# A Minibinder Against a FixH Family Protein

The starting design was an 84-residue minibinder that lay with one strand and one helix against a FixH family protein from Planococcus maritimus.

Target sequence, possibly one domain of the protein: MKQIKQIGFIGALLFLGACNAENATDTEVPEIIEADIQLPGEMDPGEEYQLQVAVSQGDEAVTDANEVVFELWNDSEGSDSTQVEADHIGEGIYEISQTFEDSAVYSVQTHVTARSVHIMPKRQFQVGEVTEEQVKKAEENAENQQSRHMDGHEAGGHH

Starting design: GVRIFESSDNYIRVVLQFGDDIVEFEIRRPEDAKDDESDKLFRQLRQKIQEVLQKAKEDDDDDDYREVQQKIQKLIQDYYKKQQ

Predicted complex (target, then binder):
Amino acid sequence: MKQIKQIGFIGALLFLGACNAENATDTEVPEIIEADIQLPGEMDPGEEYQLQVAVSQGDEAVTDANEVVFELWNDSEGSDSTQVEADHIGEGIYEISQTFEDSAVYSVQTHVTARSVHIMPKRQFQVGEVTEEQVKKAEENAENQQSRHMDGHEAGGHH
Amino acid sequence: GVRIFESSDNYIRVVLQFGDDIVEFEIRRPEDAKDDESDKLFRQLRQKIQEVLQKAKEDDDDDDYREVQQKIQKLIQDYYKKQQ
């Protein structure tokens, strides 16, 4: 049994037994889909780490997201991105393993499609010891980037 | 605040940034769904998203980005529900 669809649809069969079905009305605002990027605290180049995103709707874990892809790039250099499909490891946690070869400022953007919503949270982070110049370059690149960063094949950026 | 709002007849992109947190939404209408009713529904979605973003800008409260996110997600979910 699921507390799922506000249980209201099963409860509708009990109209005579209760004054109402479950309270799943059209005016009810659905809980948001949240995708929370979870990164290791400190990372060093050449070591393998797990990167995670926790996907939830309200208090419920979303264990059946249609798509969870981690897109990663080196913002200190403005590199091309790498896309890695995540594995669901339980309770709405989606995970990849990643090794970063260079000390730099990187970005991760997760592409999460769930419950008819597509969201792409993005986080910038450091690997290893980074120079002031690397940080500054990464800030400039982040400010100039479109959501598709590196201008994928979509025409969604500013014109 | 709101960093980007872009749209066309078949595409909407919203980027919200609050401190270090960036949340992006993309809505792309299927290319083969070009009838008057589908066009109307998409324009209504765009207009409602615009209204949410404008209101958020006027409030000067960056701590409310979760409420803005919630409103946008509801509008998107309602849009897809009407497509069925």

The binder's third strand paired with a target strand: I22 and E24 made backbone hydrogen bonds to target K122 and M120, and F25 rested on target V117 and I119. On the binder's second helix, R66 formed a salt bridge with target E34, while Q69, Q70, Q73 and K74 ran along the target stretch from V29 to I33. Farther along, Q77 and Y80 met target V117 and S116.

All structures and outcomes here are model predictions, and experiments might show otherwise. Each trial applied swaps to the template, the best binder up to that point, and was compared with it.

## Trial 1: F25Y+Q77L

F25Y+Q77L scored above the starting design and became the template. Tyrosine kept the phenylalanine's contacts with target V117 and I119. Leucine, like the glutamine before it, lay against target V117, but also reached target P30, and a shift in pose brought binder K74 onto target I32. Leucine plausibly suited this nonpolar patch better than an amide did, although neither swap was tested alone.

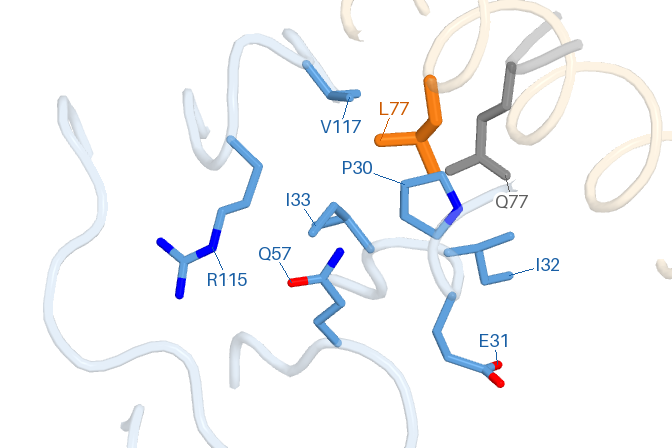
Q77L near target P30 and V117, with the old side chain in gray, the new one in orange and target residues in blue. Throughout, dashed lines are the polar contacts of just the one model drawn; the text follows the consensus of the predictions, so the two can differ.

## Trial 2: D20W+Y25R

D20W+Y25R was expected to hurt greatly. The loop residue D20 had only grazed target K122, whereas Y25 had covered target V117 and I119. The variant could not be placed reliably, so its contacts were unknown. Putting a charge against two hydrocarbon side chains was a likely cost, though the tryptophan may have contributed.

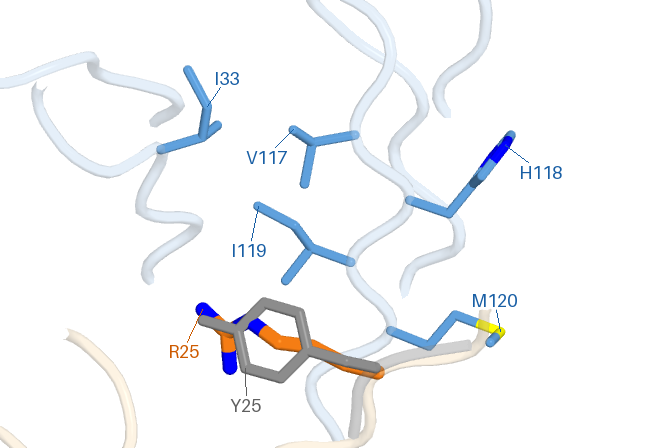
Y25R beside target V117, H118 and I119.

## Trial 3: V23R+E24W+L77F

By the score, V23R+E24W+L77F was far inferior to the template. V23 had touched target I119, E24 had bonded to target Q109 and M120, and L77 had covered target P30 and V117. No dependable pose emerged. Three larger side chains, one bringing charge to a nonpolar site, may have kept the strand and helix from seating.

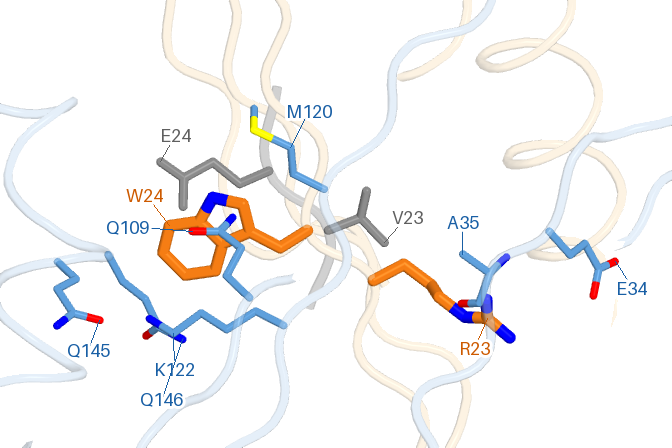
E24W and V23R with target Q109, M120 and K122.

## Trial 4: I22V+E24G

I22V+E24G was expected to help, and both swaps were carried forward. Valine preserved the isoleucine's packing and backbone hydrogen bond with target K122. Glycine gave up the glutamate's bond to target Q109 and its packing against target M120, keeping only the backbone bond to M120. Those losses did not explain the gain, but they suggested that strand pairing mattered more here than the side chain.

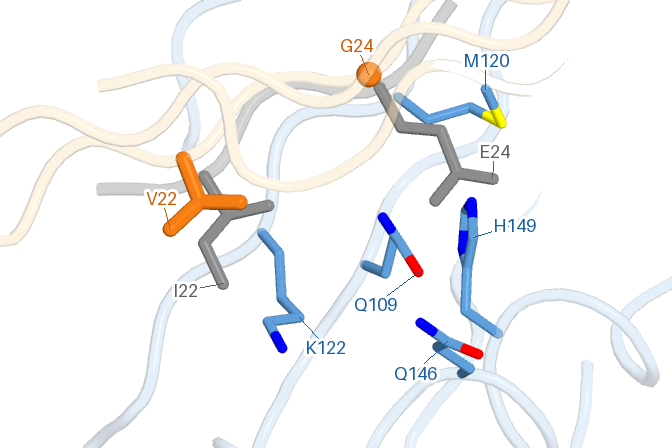
E24G and I22V opposite target Q109, M120 and K122.

## Trial 5: R66K+Q73E+L77R

R66K+Q73E+L77R scored far below the template. K66 maintained the salt bridge to target E34 and touched target I32. E73 still bonded to the backbone of target I33 but no longer packed against that residue. R77 traded the leucine's contacts with target P30 and V117 for a bond to the backbone of target R115. The pose moved, and binder K74 left target I32. Lost nonpolar packing along the helix was a reasonable explanation.

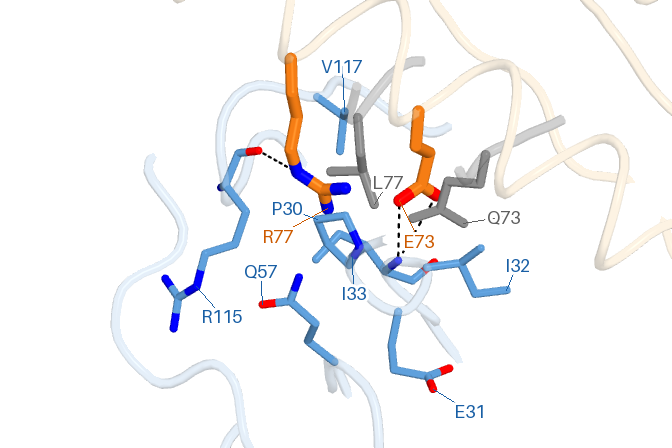
Q73E and L77R among target P30, I33, R115 and V117.

## Trial 6: D20R+G24A

D20R+G24A scored about level with the template and was not adopted. In the loop, arginine lost the aspartate's faint touch on target K122. Alanine kept the backbone bond to target M120 and restored some packing there. Unless opposing effects cancelled, position 20 mattered little and position 24 accepted either small residue.

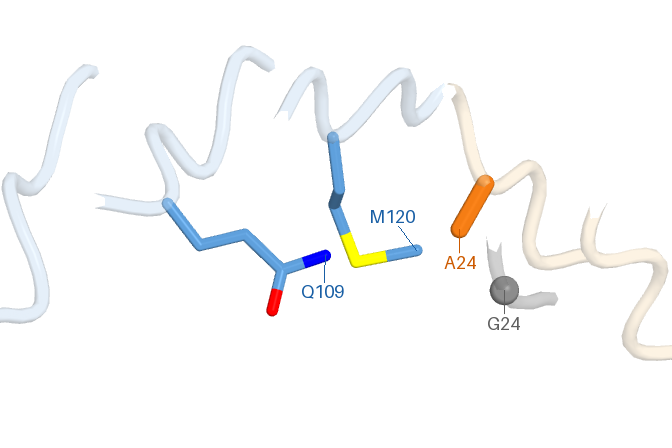
G24A next to target Q109 and M120.

## Trial 7: V23W+E26D

V23W+E26D was expected to hurt severely. On the pairing strand, V23 had fitted against target I119 and P121, and E26 had held target H118 through packing and both backbone and side-chain hydrogen bonds. The variant had no trustworthy placement. Tryptophan may have been too bulky, aspartate too short, or both.

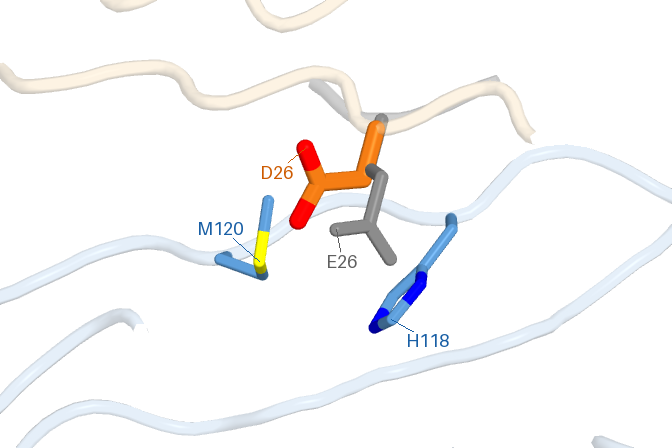
E26D near target H118 and M120, with the variant laid onto the earlier design's pose.

## Trial 8: D21E+E26Q

D21E+E26Q proved inferior by the score. Position 21 made no stable target contact in either form. Q26 retained the packing and backbone bond with target H118, but the side-chain hydrogen bond disappeared and the pose shifted. A carboxylate may have been the better partner for this histidine, although an effect of D21E could not be excluded.

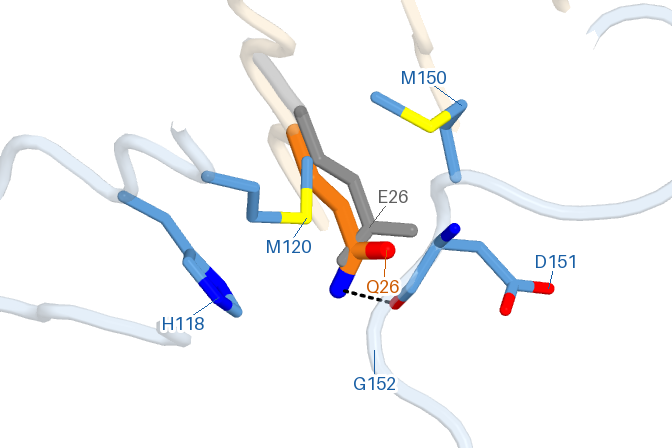
E26Q with target H118, M120 and M150.

## Trial 9: Y25W+Q73Y

Y25W+Q73Y scored far below the template. Y25 had rested on target V117 and I119, while Q73 had nestled among target I32, I33 and V117 and bonded to the I33 backbone. The new contacts could not be established. Since both positions met target V117, enlarging them together may have crowded the space between strand and helix.

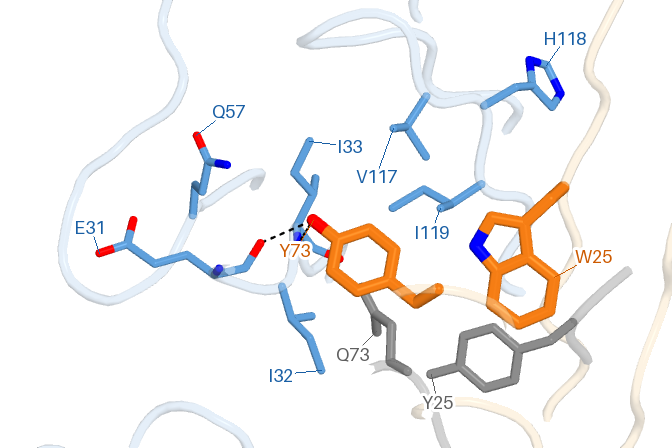
Q73Y and Y25W around target I32, I33, V117 and I119.

## Trial 10: R13N+G24I+Q73Y

The combination R13N+G24I+Q73Y was greatly inferior by the score. N13, on the second strand, lost the arginine's contact with target M150, while I24 added packing against target M120. Y73 spread onto target P30 and E31, and its hydrogen bond moved from the backbone of target I33 to that of R115. In the altered pose, binder Q69 gained target I32, but binder K74 lost it, and binder V23 left target I119 and P121. The added bulk seemed to make new contacts at the expense of the existing fit.

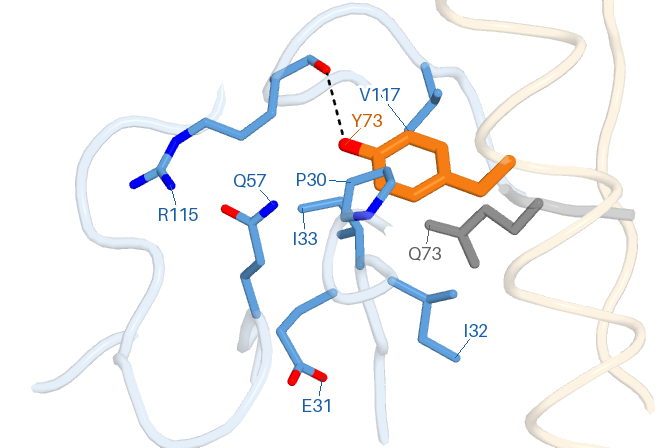
Q73Y amid target P30, E31, I32, I33, R115 and V117.

## Trial 11: Q73L+I76V+Y80R

Q73L+I76V+Y80R was expected to hurt badly. On the second helix, I76 had brushed target V117 and Y80 had leaned on target S116. No reliable arrangement was found for the variant. A leucine side chain could not have replaced the glutamine's hydrogen bond to the backbone of target I33, which was one possible cause among the three changes.

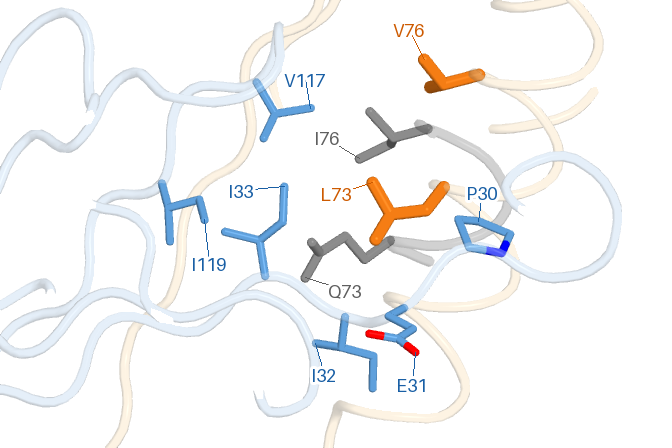
Q73L and I76V near target I32, I33, V117 and I119.

## Trial 12: E6V+V23L+I76V

E6V+V23L+I76V scored below the template. V6 gained a contact from the first strand to target H149, L23 kept target I119 and P121 as partners, and the light touch of position 76 moved from target V117 to S116. As the binder shifted, its L77 came away from target V117. Even conservative changes in size may thus have loosened packing nearby.

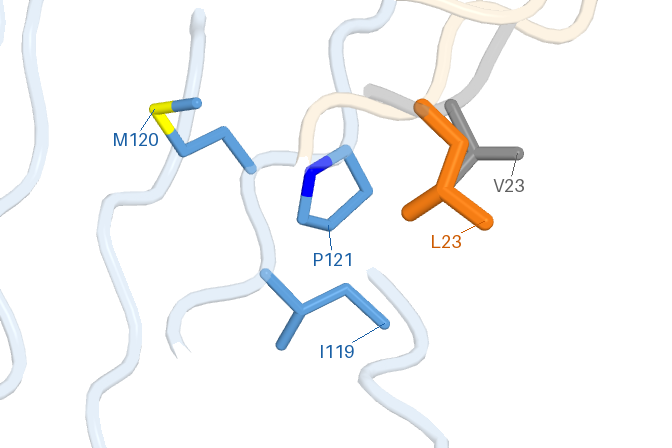
V23L against target I119, M120 and P121.

## Trial 13: G24A+E26D+L77Q

G24A+E26D+L77Q was far inferior by the score. Its position on the target remained uncertain. Alanine opposite target M120 had been tolerated in trial 6, so suspicion fell on the other swaps. Aspartate shortened the side chain that had bonded to target H118, and glutamine returned a polar group to the site facing target P30 and V117.

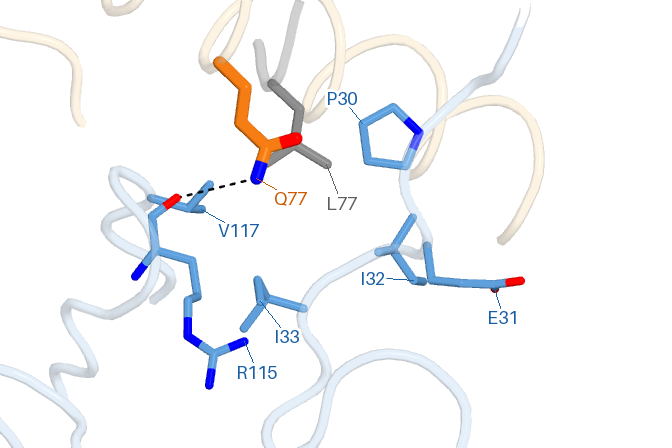
L77Q beside target P30, R115 and V117.

## Trial 14: I4S+K40R

I4S+K40R was superior by the score and became the template. On the first strand, serine only skimmed target Q146, where isoleucine had packed. Position 40, on the first helix, had no lasting target contact before or after. The pose changed, with binder E26 gaining target M120 and binder K74 losing target I32. These contacts offered no clear reason for the improvement.

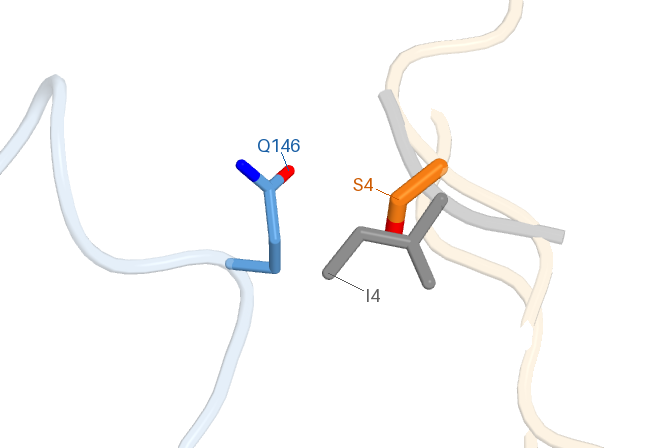
I4S next to target Q146.

## Trial 15: Y11V+L53V

Y11V+L53V was expected to make little difference, and the template stayed as it was. Neither position 11 on the second strand nor position 53 on the first helix engaged the target steadily in either form, which was consistent with the neutral result.

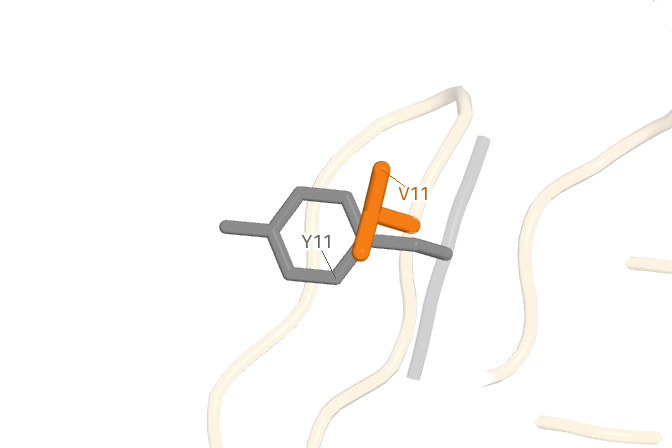
Y11V, with no target residue close enough to be drawn.

## Trial 16: V15L+Q73R

V15L+Q73R scored far below the template. V15, on the second strand, had lacked a consistent target partner, whereas Q73 had sat among target I32, I33 and V117. The variant yielded no credible pose. A long, charged arginine probably fitted that nonpolar setting poorly, though V15L might also have disturbed the binder's own packing.

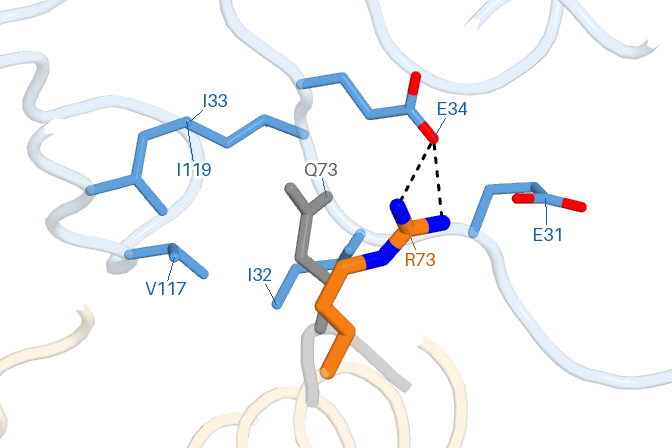
Q73R among target I32, I33, E34 and V117.

## Trial 17: D36A+E67R+Q83L

D36A+E67R+Q83L was expected to help, and all three swaps entered the template. On the second helix, R67 lay against target L14, where glutamate had made no regular contact. The helical positions 36 and 83 remained without steady partners. In the shifted pose, binder R13 gained packing with target H149, and binder Y80 loosened from target S116. The new contacts may have contributed, as may the removal of negative charge opposite an acidic target.

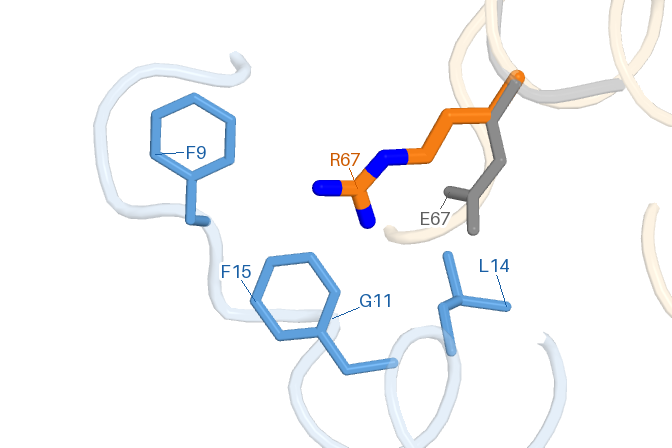
E67R near target F9, L14 and F15, with the old binder laid onto the new pose.

## Trial 18: R29P+Y80K

R29P+Y80K scored below the template and was dropped. Loop position 29 had no firm target contact either way, and K80 grazed target S116 much as the tyrosine had. The pose nevertheless moved, breaking hydrogen bonds from binder R3 to the backbone of target A142 and from binder R13 to target H149. The harm appeared indirect, perhaps because proline constrained the loop.

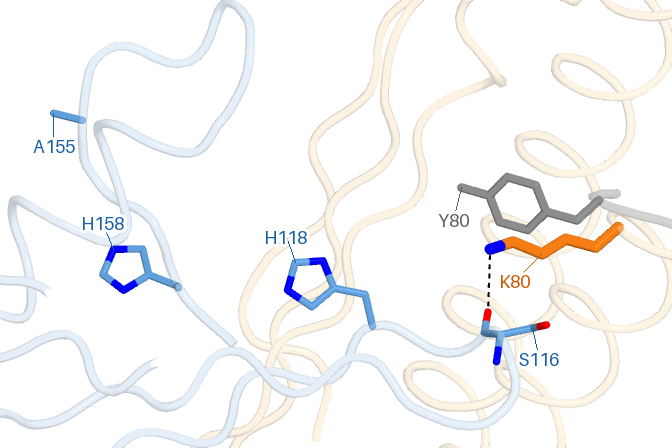
Y80K with target S116, H118, A155 and H158.

## What the predictions favored

The best design came from trial 17. It scored far above the start, had a confidently predicted interface, and carried I4S+I22V+E24G+F25Y+D36A+K40R+E67R+Q77L+Q83L.

Final design: GVRSFESSDNYIRVVLQFGDDVVGYEIRRPEDAKDAESDRLFRQLRQKIQEVLQKAKEDDDDDDYRRVQQKIQKLILDYYKKLQ

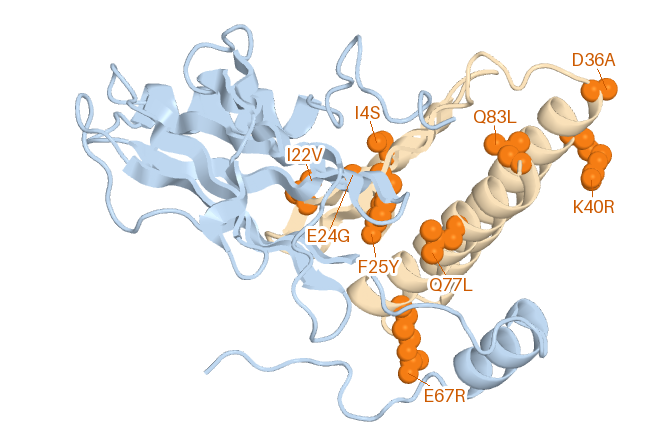
The whole final complex, with the target in pale blue, the binder in pale orange and side chains that differ from the start as orange spheres.

The predictions favored a binder strand paired through the backbones of positions 22, 24 and 26 with target K122, M120 and H118. Its preferred residues were compact valines at 22 and 23, glycine or alanine at 24, a tyrosine-sized ring at 25 over target V117 and I119, and glutamate at 26. That glutamate's side-chain bond to target H118 was absent from the final pose, so its value may not have rested on that bond alone.

On the binder's helix, they favored leucine at 77 against target V117 and glutamine at 73, which combined nonpolar packing with a hydrogen bond to the backbone of target I33. Every variant that replaced Q73 scored far lower, though each carried other swaps too. Around this core, binder R66 paired with target E34, while binder R67, R3 and R13 reached target L14, A142 and H149, respectively.

The predictions disfavored combinations that put bulky residues at binder positions 23, 24 or 73, charge at the nonpolar sites 23, 25 or 77, or a shorter or neutral side chain at 26. Extra contacts were not expected to help binding when they came at the cost of the central packing on target V117, I119 and P121.